# Antibody swaps against a response regulator receiver protein

A tryptophan is the only aromatic residue in this binding site on the response regulator receiver protein of Arcanobacterium haemolyticum. It belongs to a hydrophobic patch on a largely helical surface that is also rich in acidic side chains.

Target sequence: MDTTKKILVYSDNSDVRESVKRAVGRKVGHTSTPIEWVEGATPDGTILKIREAEEACEPFDLLILDAETPKLGGIGLGKMVRDEINEEIPYIVLIARPQDEWLARVARPEAILNYPTDLPQLTTSVESLIG

Starting antibody Fv: VH: QVQLQQSGADLVRPGASVKLSCTASGFKLLFYKIHWVKQRPEQGLEWIGRIFLKYGDIKYAPKFQDKATLTADTSSNTAYLQLSSLTSEDTAVYYCGRMYYDSSWGQGTTLTVSS VL: DIVMTQSQKLMSTSVGDRVSITCKASQIIALFVAWYQQKPGQSPKPLIYLMSNRYTGVPDRFTGSGSGTDFTLTINNVQSDDLADYFCLQYAQLPETFGAGTKLELK

Structure prediction before any mutation:
């Protein structure tokens, strides 16, 4: 029985969200497991969606977080979710500049990828983490 | 309105135990981590630990591992800090709260340990 | 444990001034620092999280900045209501640790 995997993509930039969804697709890598995509465009809206999933006992399986999102970047959001909402949800941080990797590592994401350069690797990371 | 109402001031003897309470309103305690912090006038603020009922997850600062016990009760929406083997070093104000994005602190409970 | 050092224990200022309160971490903590304000007899009030984000209701004259290990809370146009103790907190790793505090008072 294939259980749908729920993935949240977080960015204020709709092009980033669409590029992520296009790169990963509707299934987990080469498996038959379908993906339910949920988009987060703002900090408050995204935190609310994550909290609501927790209250419904249907937590997200993966977060893909754009570090360049204004007000609350993906590094901060990922750390906050892990620290205050759910320690078990894996997350991937997308960084715009390779030199920001050291900052992202303090949050201990499961993967750090350069956007858009590492988009071809994104499916592999998703399959490795939730496949 | 998110609120955390803490129990009133307490005066206890050395060697005793005490259980301080922190009752949440405006949110379900089950889904939030509740942190506890100790403050002494000349020693500043010290993080004691936190409890997350939904996952049965409790963490303590090493200094408080053998001093503090965190519990909570969903039916009363209340978190508890139990302090054992009280000494004068335990005289402090104790705060409970949510932290980071959803930060909200209780009003504090003054504990006095006096012989 | 990560040590948070507020080297300025006491700062004297005047209404209308610009004040900078500093905090240094013993290791890189990226942006995982918060600032709290505390007045006598009150619980700590959250001001800043994630180094630079103001909590709701905090005036925009309070700003946070920093660079991995060195962090600053800046108060522009100091008001008498801003006279308080200010604490930094790191939450990059457990146990969470506070600075010893900086008291802001009138000259």
């Amino acid at each position: 029985m294939d259980t749908t995997k729920k993935i949240l993509v977080y960015s204020d930039n709709s092009d980033v969200r669409e590029s992520v969804k296009r790169a990963v697709g509707r299934k987990v890598g080469h498996t038959s497991t379908p993906i339910e995509w949920v988009e987060g465009a703002t900090p408050d809206g995204t935190i609310l969606k994550i909290r609501e999933a927790e209250e419904a006992c249907e937590p997200f399986d993966l977060l893909i977080l754009d570090a360049e999102t204004p007000k609350l970047g993906g590094i901060g959001l990922g750390k906050m979710v892990r620290d205050e909402i759910n320690e078990e949800i894996p997350y991937i941080v997308l960084i715009a500049r390779p030199q920001d990797e050291w900052l992202a590592r303090v949050a201990r994401p499961e993967a750090i990828l350069n956007y858009p350069t590492d988009l071809p690797q994104l499916t592999t990371s998703v399959e490795s983490l939730i496949g | 309105q998110v609120q955390l109402q803490q129990s009133g001031a307490d005066l206890v003897r050395p060697g005793a135990s005490v259980k301080l309470s922190c009752t949440a309103s405006g949110f379900k305690l089950l889904f939030y981590k509740i942190h506890w912090v100790k403050q002494r006038p000349e020693q500043g603020l010290e993080w004691i630990g936190r409890i997350f009922l939904k996952y049965g997850d409790i963490k303590y600062a090493p200094k408080f591992q053998d001093k503090a016990t965190l519990t909570a009760d969903t039916s009363s929406n209340t978190a508890y800090l139990q302090l054992s083997s009280l000494t004068s070093e335990d005289t402090a104000v104790y705060y409970c709260g949510r932290m980071y994005y959803d930060s909200s602190w209780g009003q504090g409970t003054t504990l006095t340990v006096s012989s | 444990d990560i040590v948070m050092t507020q080297s300025q224990k006491l700062m004297s200022t005047s209404v209308g001034d610009r004040v900078s309160i500093t905090c240094k971490a013993s290791q890189i903590i990226a942006l995982f620092v918060a600032w709290y304000q505390q007045k006598p007899g009150q619980s700590p009030k959250p001001l800043i999280y994630l180094m630079s984000n103001r909590y709701t209701g905090v005036p925009d004259r309070f700003t946070g900045s920093g660079s991995g290990t060195d962090f600053t809370l800046t108060i522009n146009n100091v008001q008498s209501d801003d006279l308080a103790d200010y604490f930094c907190l790191q939450y990059a790793q457990l146990p969470e640790t506070f600075g010893a505090g900086t008291k802001l008072e009138l000259k």

Binder residues carry H: for the heavy chain or L: for the light chain, and target residues have no prefix. Numbering runs sequentially along each chain, without an antibody scheme. Every structure here, and every gain, loss or tie, is computed rather than measured. Each variant is built on and compared with the incumbent, the best design so far.

## H:K33F

Q: What happens when a CDR-H1 lysine becomes phenylalanine?

A: Predicted binding is improved, and this variant becomes the incumbent. The lysine forms a salt bridge with E87 and hydrogen bonds to the backbone of R82 and D83. Phenylalanine gives these up but still rests against D83 and E84. A ring may cover this surface without the cost of stripping water from a charge, while H:R50 remains to pair with E87.

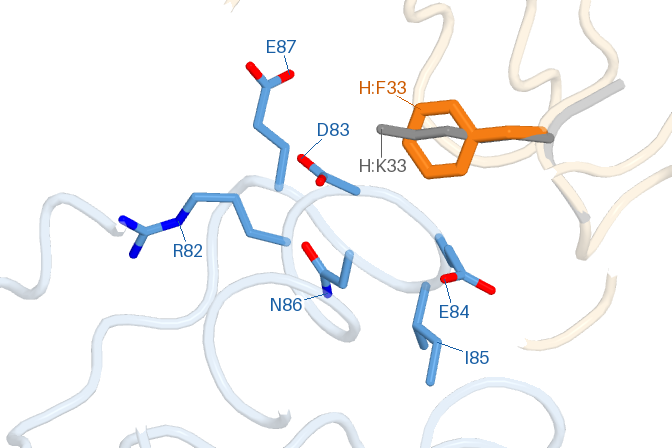
H:K33F is shown with the old side chain in gray, the new one in orange and target residues R82 through E87 in blue. Only one of the repeated predictions is pictured each time, with dashes for its possible hydrogen bonds; the text follows the consensus of the predictions, so the two can differ.

## H:K59N + L:A30L

Q: How does asparagine in CDR-H2 fare alongside leucine in CDR-L1?

A: The pair is expected to hurt badly, so the incumbent stays. H:K59 loses its salt bridge to E87, as does H:R50. Leucine adds W102 to the alanine's contacts with L103 and V106, but L:F32 loses touch with A107. Lost charge pairing and crowding of the hydrophobic patch are both plausible causes.

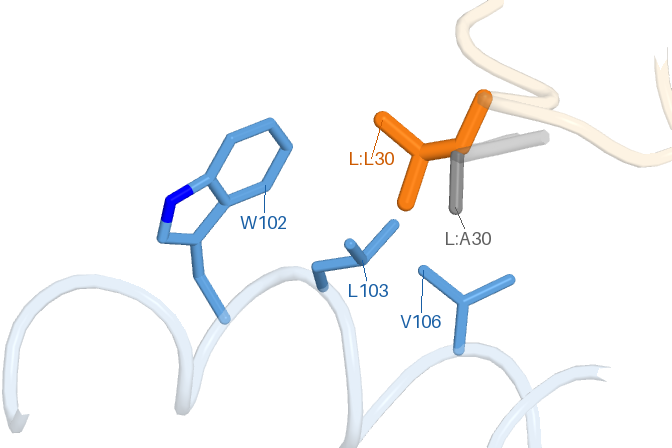
L:A30L is shown beside target W102, L103 and V106.

## H:Y32E + H:F33H + H:Y101W + L:N53Q

Q: What follows from replacing three aromatics in CDR-H1 and CDR-H3, plus a CDR-L2 asparagine?

A: Predicted binding is greatly reduced, and the swaps are dropped. In the incumbent, H:Y32 lies against R51, H:F33 covers D83 and E84, and L:N53 hydrogen bonds to the K71 backbone. H:Y101 touches I47 and M80 while hydrogen bonding to D44 and, through its own backbone, to E84. The variant cannot be placed reliably on the target, so its contacts are unknown and no single swap can be blamed.

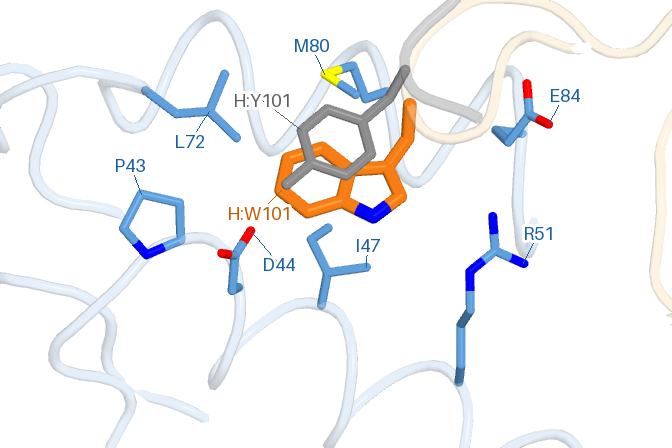
H:Y101W is shown among target residues including D44, I47, M80 and E84.

## L:A92D

Q: Does aspartate suit this CDR-L3 position?

A: It is predicted to be harmful and is not kept. Alanine only grazes K79 and V106, and aspartate adds a glancing contact with R108 without forming a salt bridge. Elsewhere, H:F31 gains contact with E54 and L:L31 with L103. The contacts do not explain the decline, though an unpaired charge near V106 may be costly.

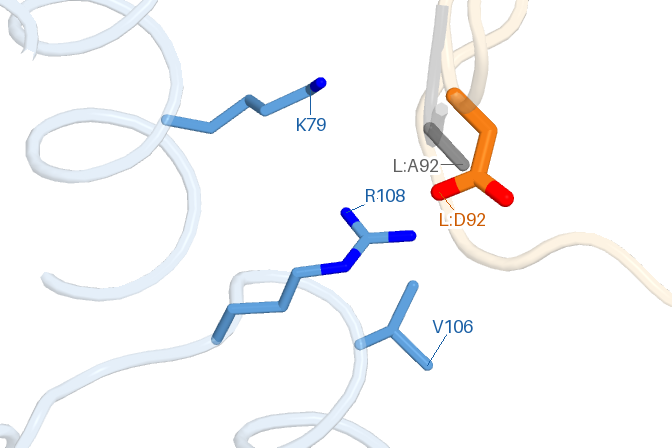
L:A92D is shown near target K79, V106 and R108.

## H:F31R + H:M99R

Q: What do arginines in CDR-H1 and CDR-H3 bring?

A: They sharply reduce predicted binding, and the incumbent stands. H:R31 keeps the backbone hydrogen bond to R51 and the contact with E55, adding a salt bridge to the latter. H:R99, like methionine, merely brushes E84. The contacts offer no clear cause, but a charge at the base of CDR-H3 could be poorly accommodated.

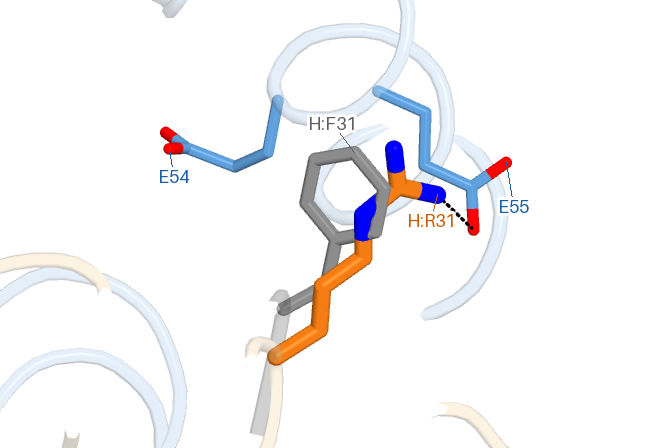
H:F31R is shown with target E54 and E55.

## H:Y55P + H:Y100G + L:I28V + L:I29K

Q: What is the effect of swapping tyrosines in CDR-H2 and CDR-H3 along with two CDR-L1 isoleucines?

A: This set is expected to hurt and is left behind. Proline loses the hydrogen bonds from H:Y55 to E54 and N86, and glycine gives up most of the contact H:Y100 makes with D83 and E84. Valine scarcely reaches W102, lysine loses a faint contact with V106, and L:A30 also parts from V106. New contacts from H:F31 to E54 and L:L31 to L103 apparently do not compensate, though which loss matters is unresolved.

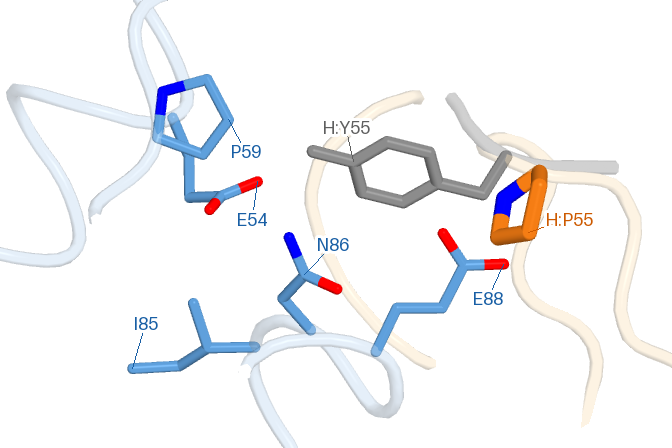
H:Y55P is shown with target E54, P59, I85, N86 and E88.

## H:F31N + H:Y101I

Q: How do smaller side chains compare with these CDR-H1 and CDR-H3 rings?

A: Predicted binding is reduced, so neither swap is retained. H:N31 loses the backbone hydrogen bond to R51 and only skims E55. H:I101 keeps M80 but loses I47 and the hydrogen bonds to D44 and E84. Tyrosine probably suits this spot by pairing a hydrophobic ring with a polar tip, although either swap could account for the decline.

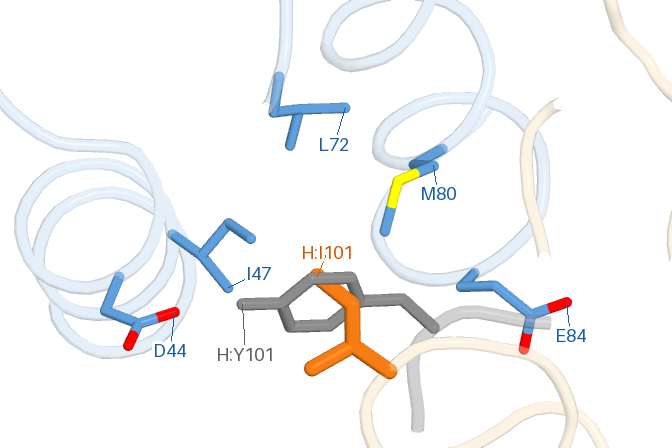
H:Y101I is shown with target D44, I47, L72, M80 and E84.

## H:F31L

Q: What if this CDR-H1 phenylalanine becomes leucine?

A: Predicted binding is essentially unchanged, and the incumbent keeps its place. Leucine preserves the backbone hydrogen bond to R51 and the contact with E55, while H:K28 gains a salt bridge to E55. The aromatic ring appears dispensable.

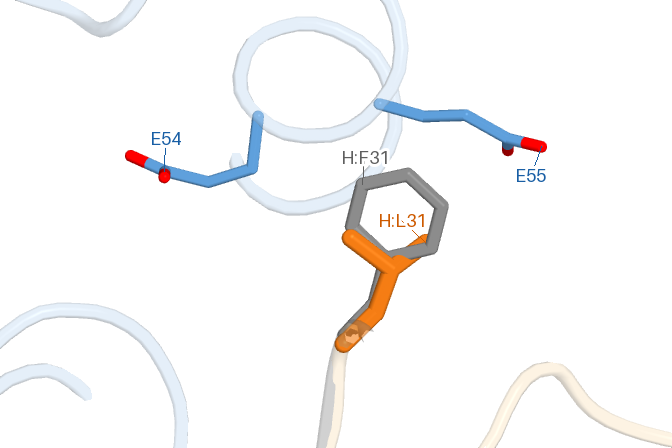
H:F31L is shown beside target E54 and E55.

## L:L31E

Q: How does glutamate fare in place of a CDR-L1 leucine?

A: The swap is predicted to be harmless, but brings no clear gain and is not adopted. Leucine only just reaches I75, and glutamate only just reaches G76. With so little contact, the charge can probably stay in water.

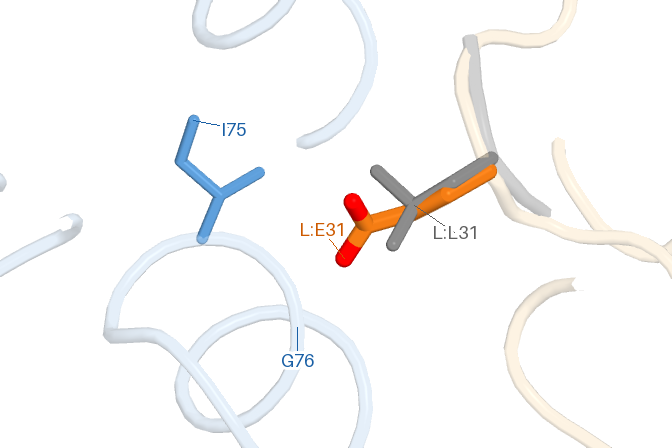
L:L31E is shown near target I75 and G76.

## L:N53Q

Q: Does lengthening the CDR-L2 amide matter on its own?

A: It leaves predicted binding about the same, and asparagine stays. Glutamine keeps the hydrogen bond to the K71 backbone and also leans against that residue. This suggests that the earlier four-swap loss involving L:N53Q owes more to the heavy-chain changes.

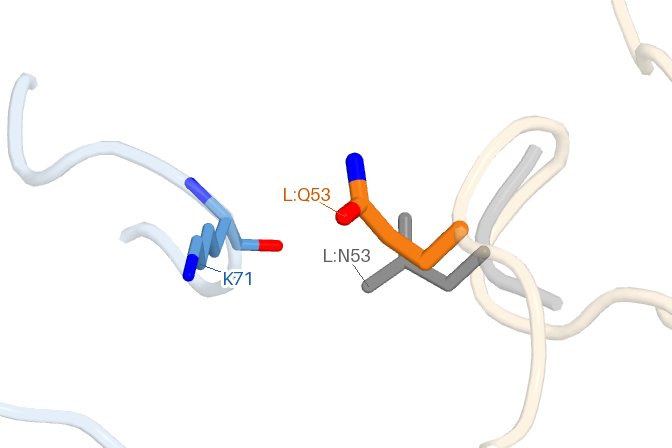
L:N53Q is shown with target K71.

## H:M99K + L:A30W

Q: What comes of lysine in CDR-H3 together with tryptophan in CDR-L1?

A: The pair is predicted to be very harmful and is discarded. In the incumbent, H:M99 brushes E84 and L:A30 sits against L103 and V106. The variant has no dependable modelled placement, so its contacts cannot be compared. It does echo two earlier large losses, one involving a positive charge at H:M99 and the other extra bulk at L:A30. Either feature could be responsible, since neither is tested alone.

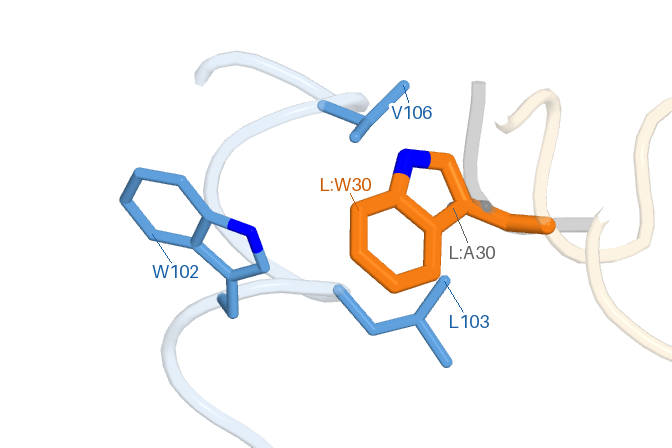
L:A30W is shown with target W102, L103 and V106.

## H:F31L + H:D57S

Q: What happens when the CDR-H1 leucine is combined with serine in CDR-H2?

A: The pair is expected to help, and both swaps enter the incumbent. H:D57 holds a negative charge close to E87, whereas serine hydrogen bonds to it. H:L31 again keeps its contacts with R51 and E55, and H:K28 again pairs with E55. Since H:F31L alone is neutral, the gain probably comes from replacing repulsion with a hydrogen bond.

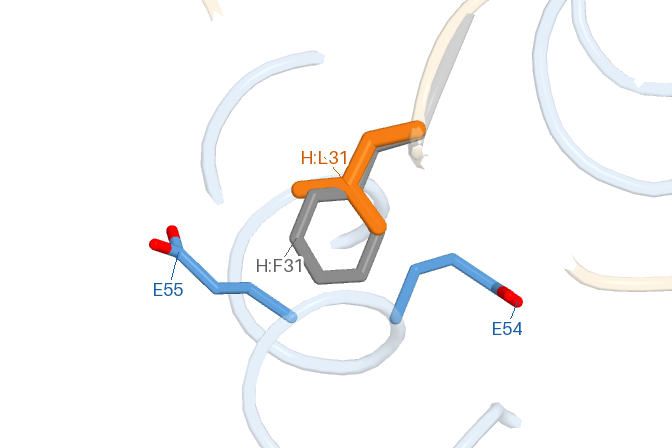
H:F31L is shown next to target E54 and E55.

## L:N53L

Q: How does a nonpolar side chain compare with the CDR-L2 asparagine?

A: Predicted binding is about unchanged, and the swap is not carried forward. Leucine gives up the hydrogen bond to the K71 backbone and rests against that residue instead. Together with the glutamine result, this suggests a tolerant position.

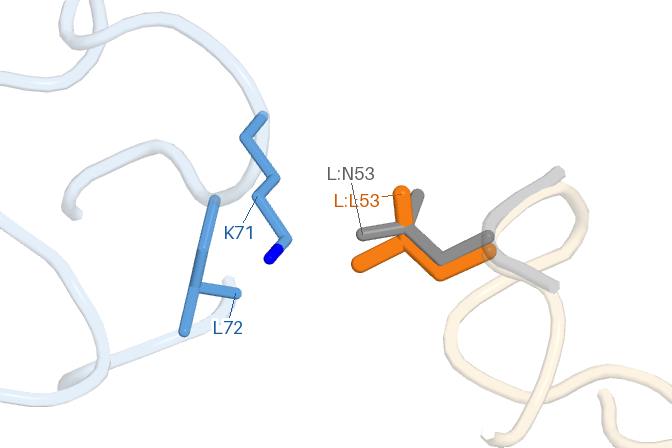
L:N53L is shown with target K71 and L72.

## H:S57Y + L:F32L

Q: What if CDR-H2 receives a tyrosine while a CDR-L1 phenylalanine becomes leucine?

A: Predicted binding is greatly reduced, and the incumbent remains. Tyrosine trades the serine's hydrogen bond to E87 for one to E88 and lies against both residues. Leucine keeps K79 and V106 but no longer reaches A107. Elsewhere, H:F33 parts from I85 and H:D102 loses its backbone hydrogen bond to E84. These wider losses suggest a shifted interface, which either swap could cause.

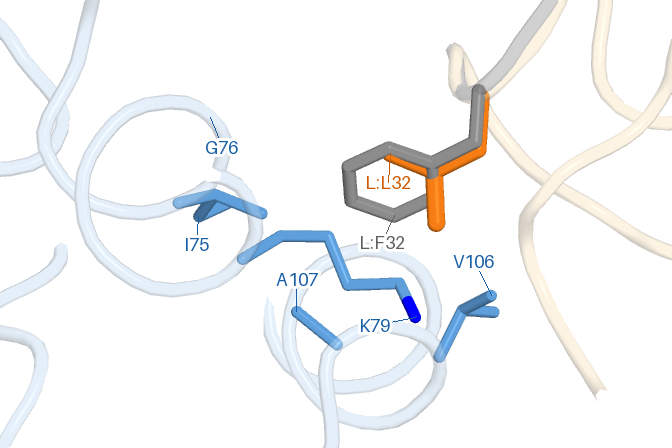
L:F32L is shown with target I75, G76, K79, V106 and A107.

## H:M99I + H:Y100G + H:D102E + L:L31M

Q: How do three CDR-H3 swaps fare alongside methionine in CDR-L1?

A: The set is predicted to be helpful and becomes the incumbent. H:E102 keeps the aspartate's salt bridge to R51 and backbone hydrogen bond to E84 and adds contact with M80, though its charge still lies near E84. L:M31 settles against I75, which leucine only grazes. H:I99 brushes E84 as methionine does, while H:G100 gives up most of the tyrosine's contact with D83 and E84. Added hydrophobic contact may explain the gain, but no swap is isolated.

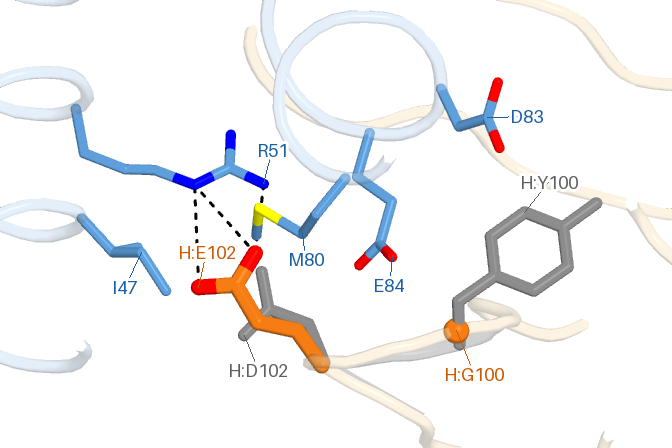
H:D102E and H:Y100G are shown with target I47, R51, M80, D83 and E84.

## H:F31L + H:K33F + H:D57S + H:M99I + H:Y100G + H:D102E + L:L31M

These swaps make up the best design overall. Its interface is modelled with confidence, and its predicted binding is greatly improved over the start.

Final antibody Fv: VH: QVQLQQSGADLVRPGASVKLSCTASGFKLLLYFIHWVKQRPEQGLEWIGRIFLKYGSIKYAPKFQDKATLTADTSSNTAYLQLSSLTSEDTAVYYCGRIGYESSWGQGTTLTVSS VL: DIVMTQSQKLMSTSVGDRVSITCKASQIIAMFVAWYQQKPGQSPKPLIYLMSNRYTGVPDRFTGSGSGTDFTLTINNVQSDDLADYFCLQYAQLPETFGAGTKLELK

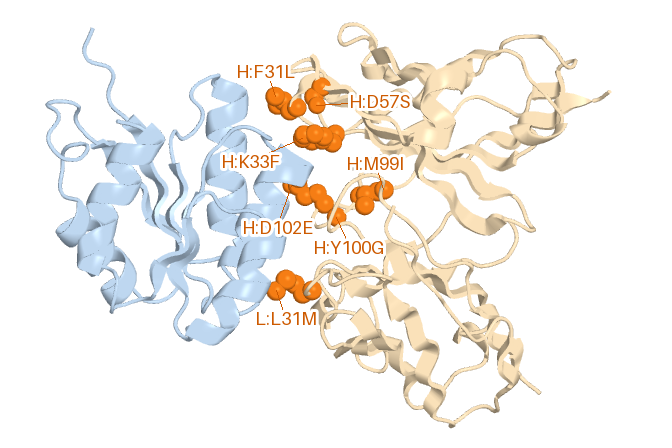
The final complex is shown with the target in pale blue, the binder in pale orange and the side chains that differ from the start as orange spheres.

## What this target wants from a binder

Along the acidic stretch from D83 to E87, the predictions favor a nonpolar ring at H:F33, a positive partner for E87 at H:R50 and a small, neutral hydrogen bond donor at H:S57. In CDR-H3 they favor H:Y101, whose ring meets I47, L72 and M80 while its hydroxyl reaches D44, and an acid at H:E102 to pair with R51. The best design also keeps H:Y32 against R51, H:K54 and H:Y55 bonded to E54, and H:K28 paired with E55.

On the hydrophobic patch, the favored arrangement is L:I28 against W102, a small L:A30 against L103 and V106, and an aromatic L:F32 reaching A107. There is room for variation at L:M31 and L:N53, and phenylalanine serves about as well as leucine at H:L31.

The predictions argue against aspartate in place of H:S57 or L:A92. Positive charge in place of H:I99 and bulk in place of L:A30 or H:S57 also look unfavorable, though that evidence comes only from combined swaps.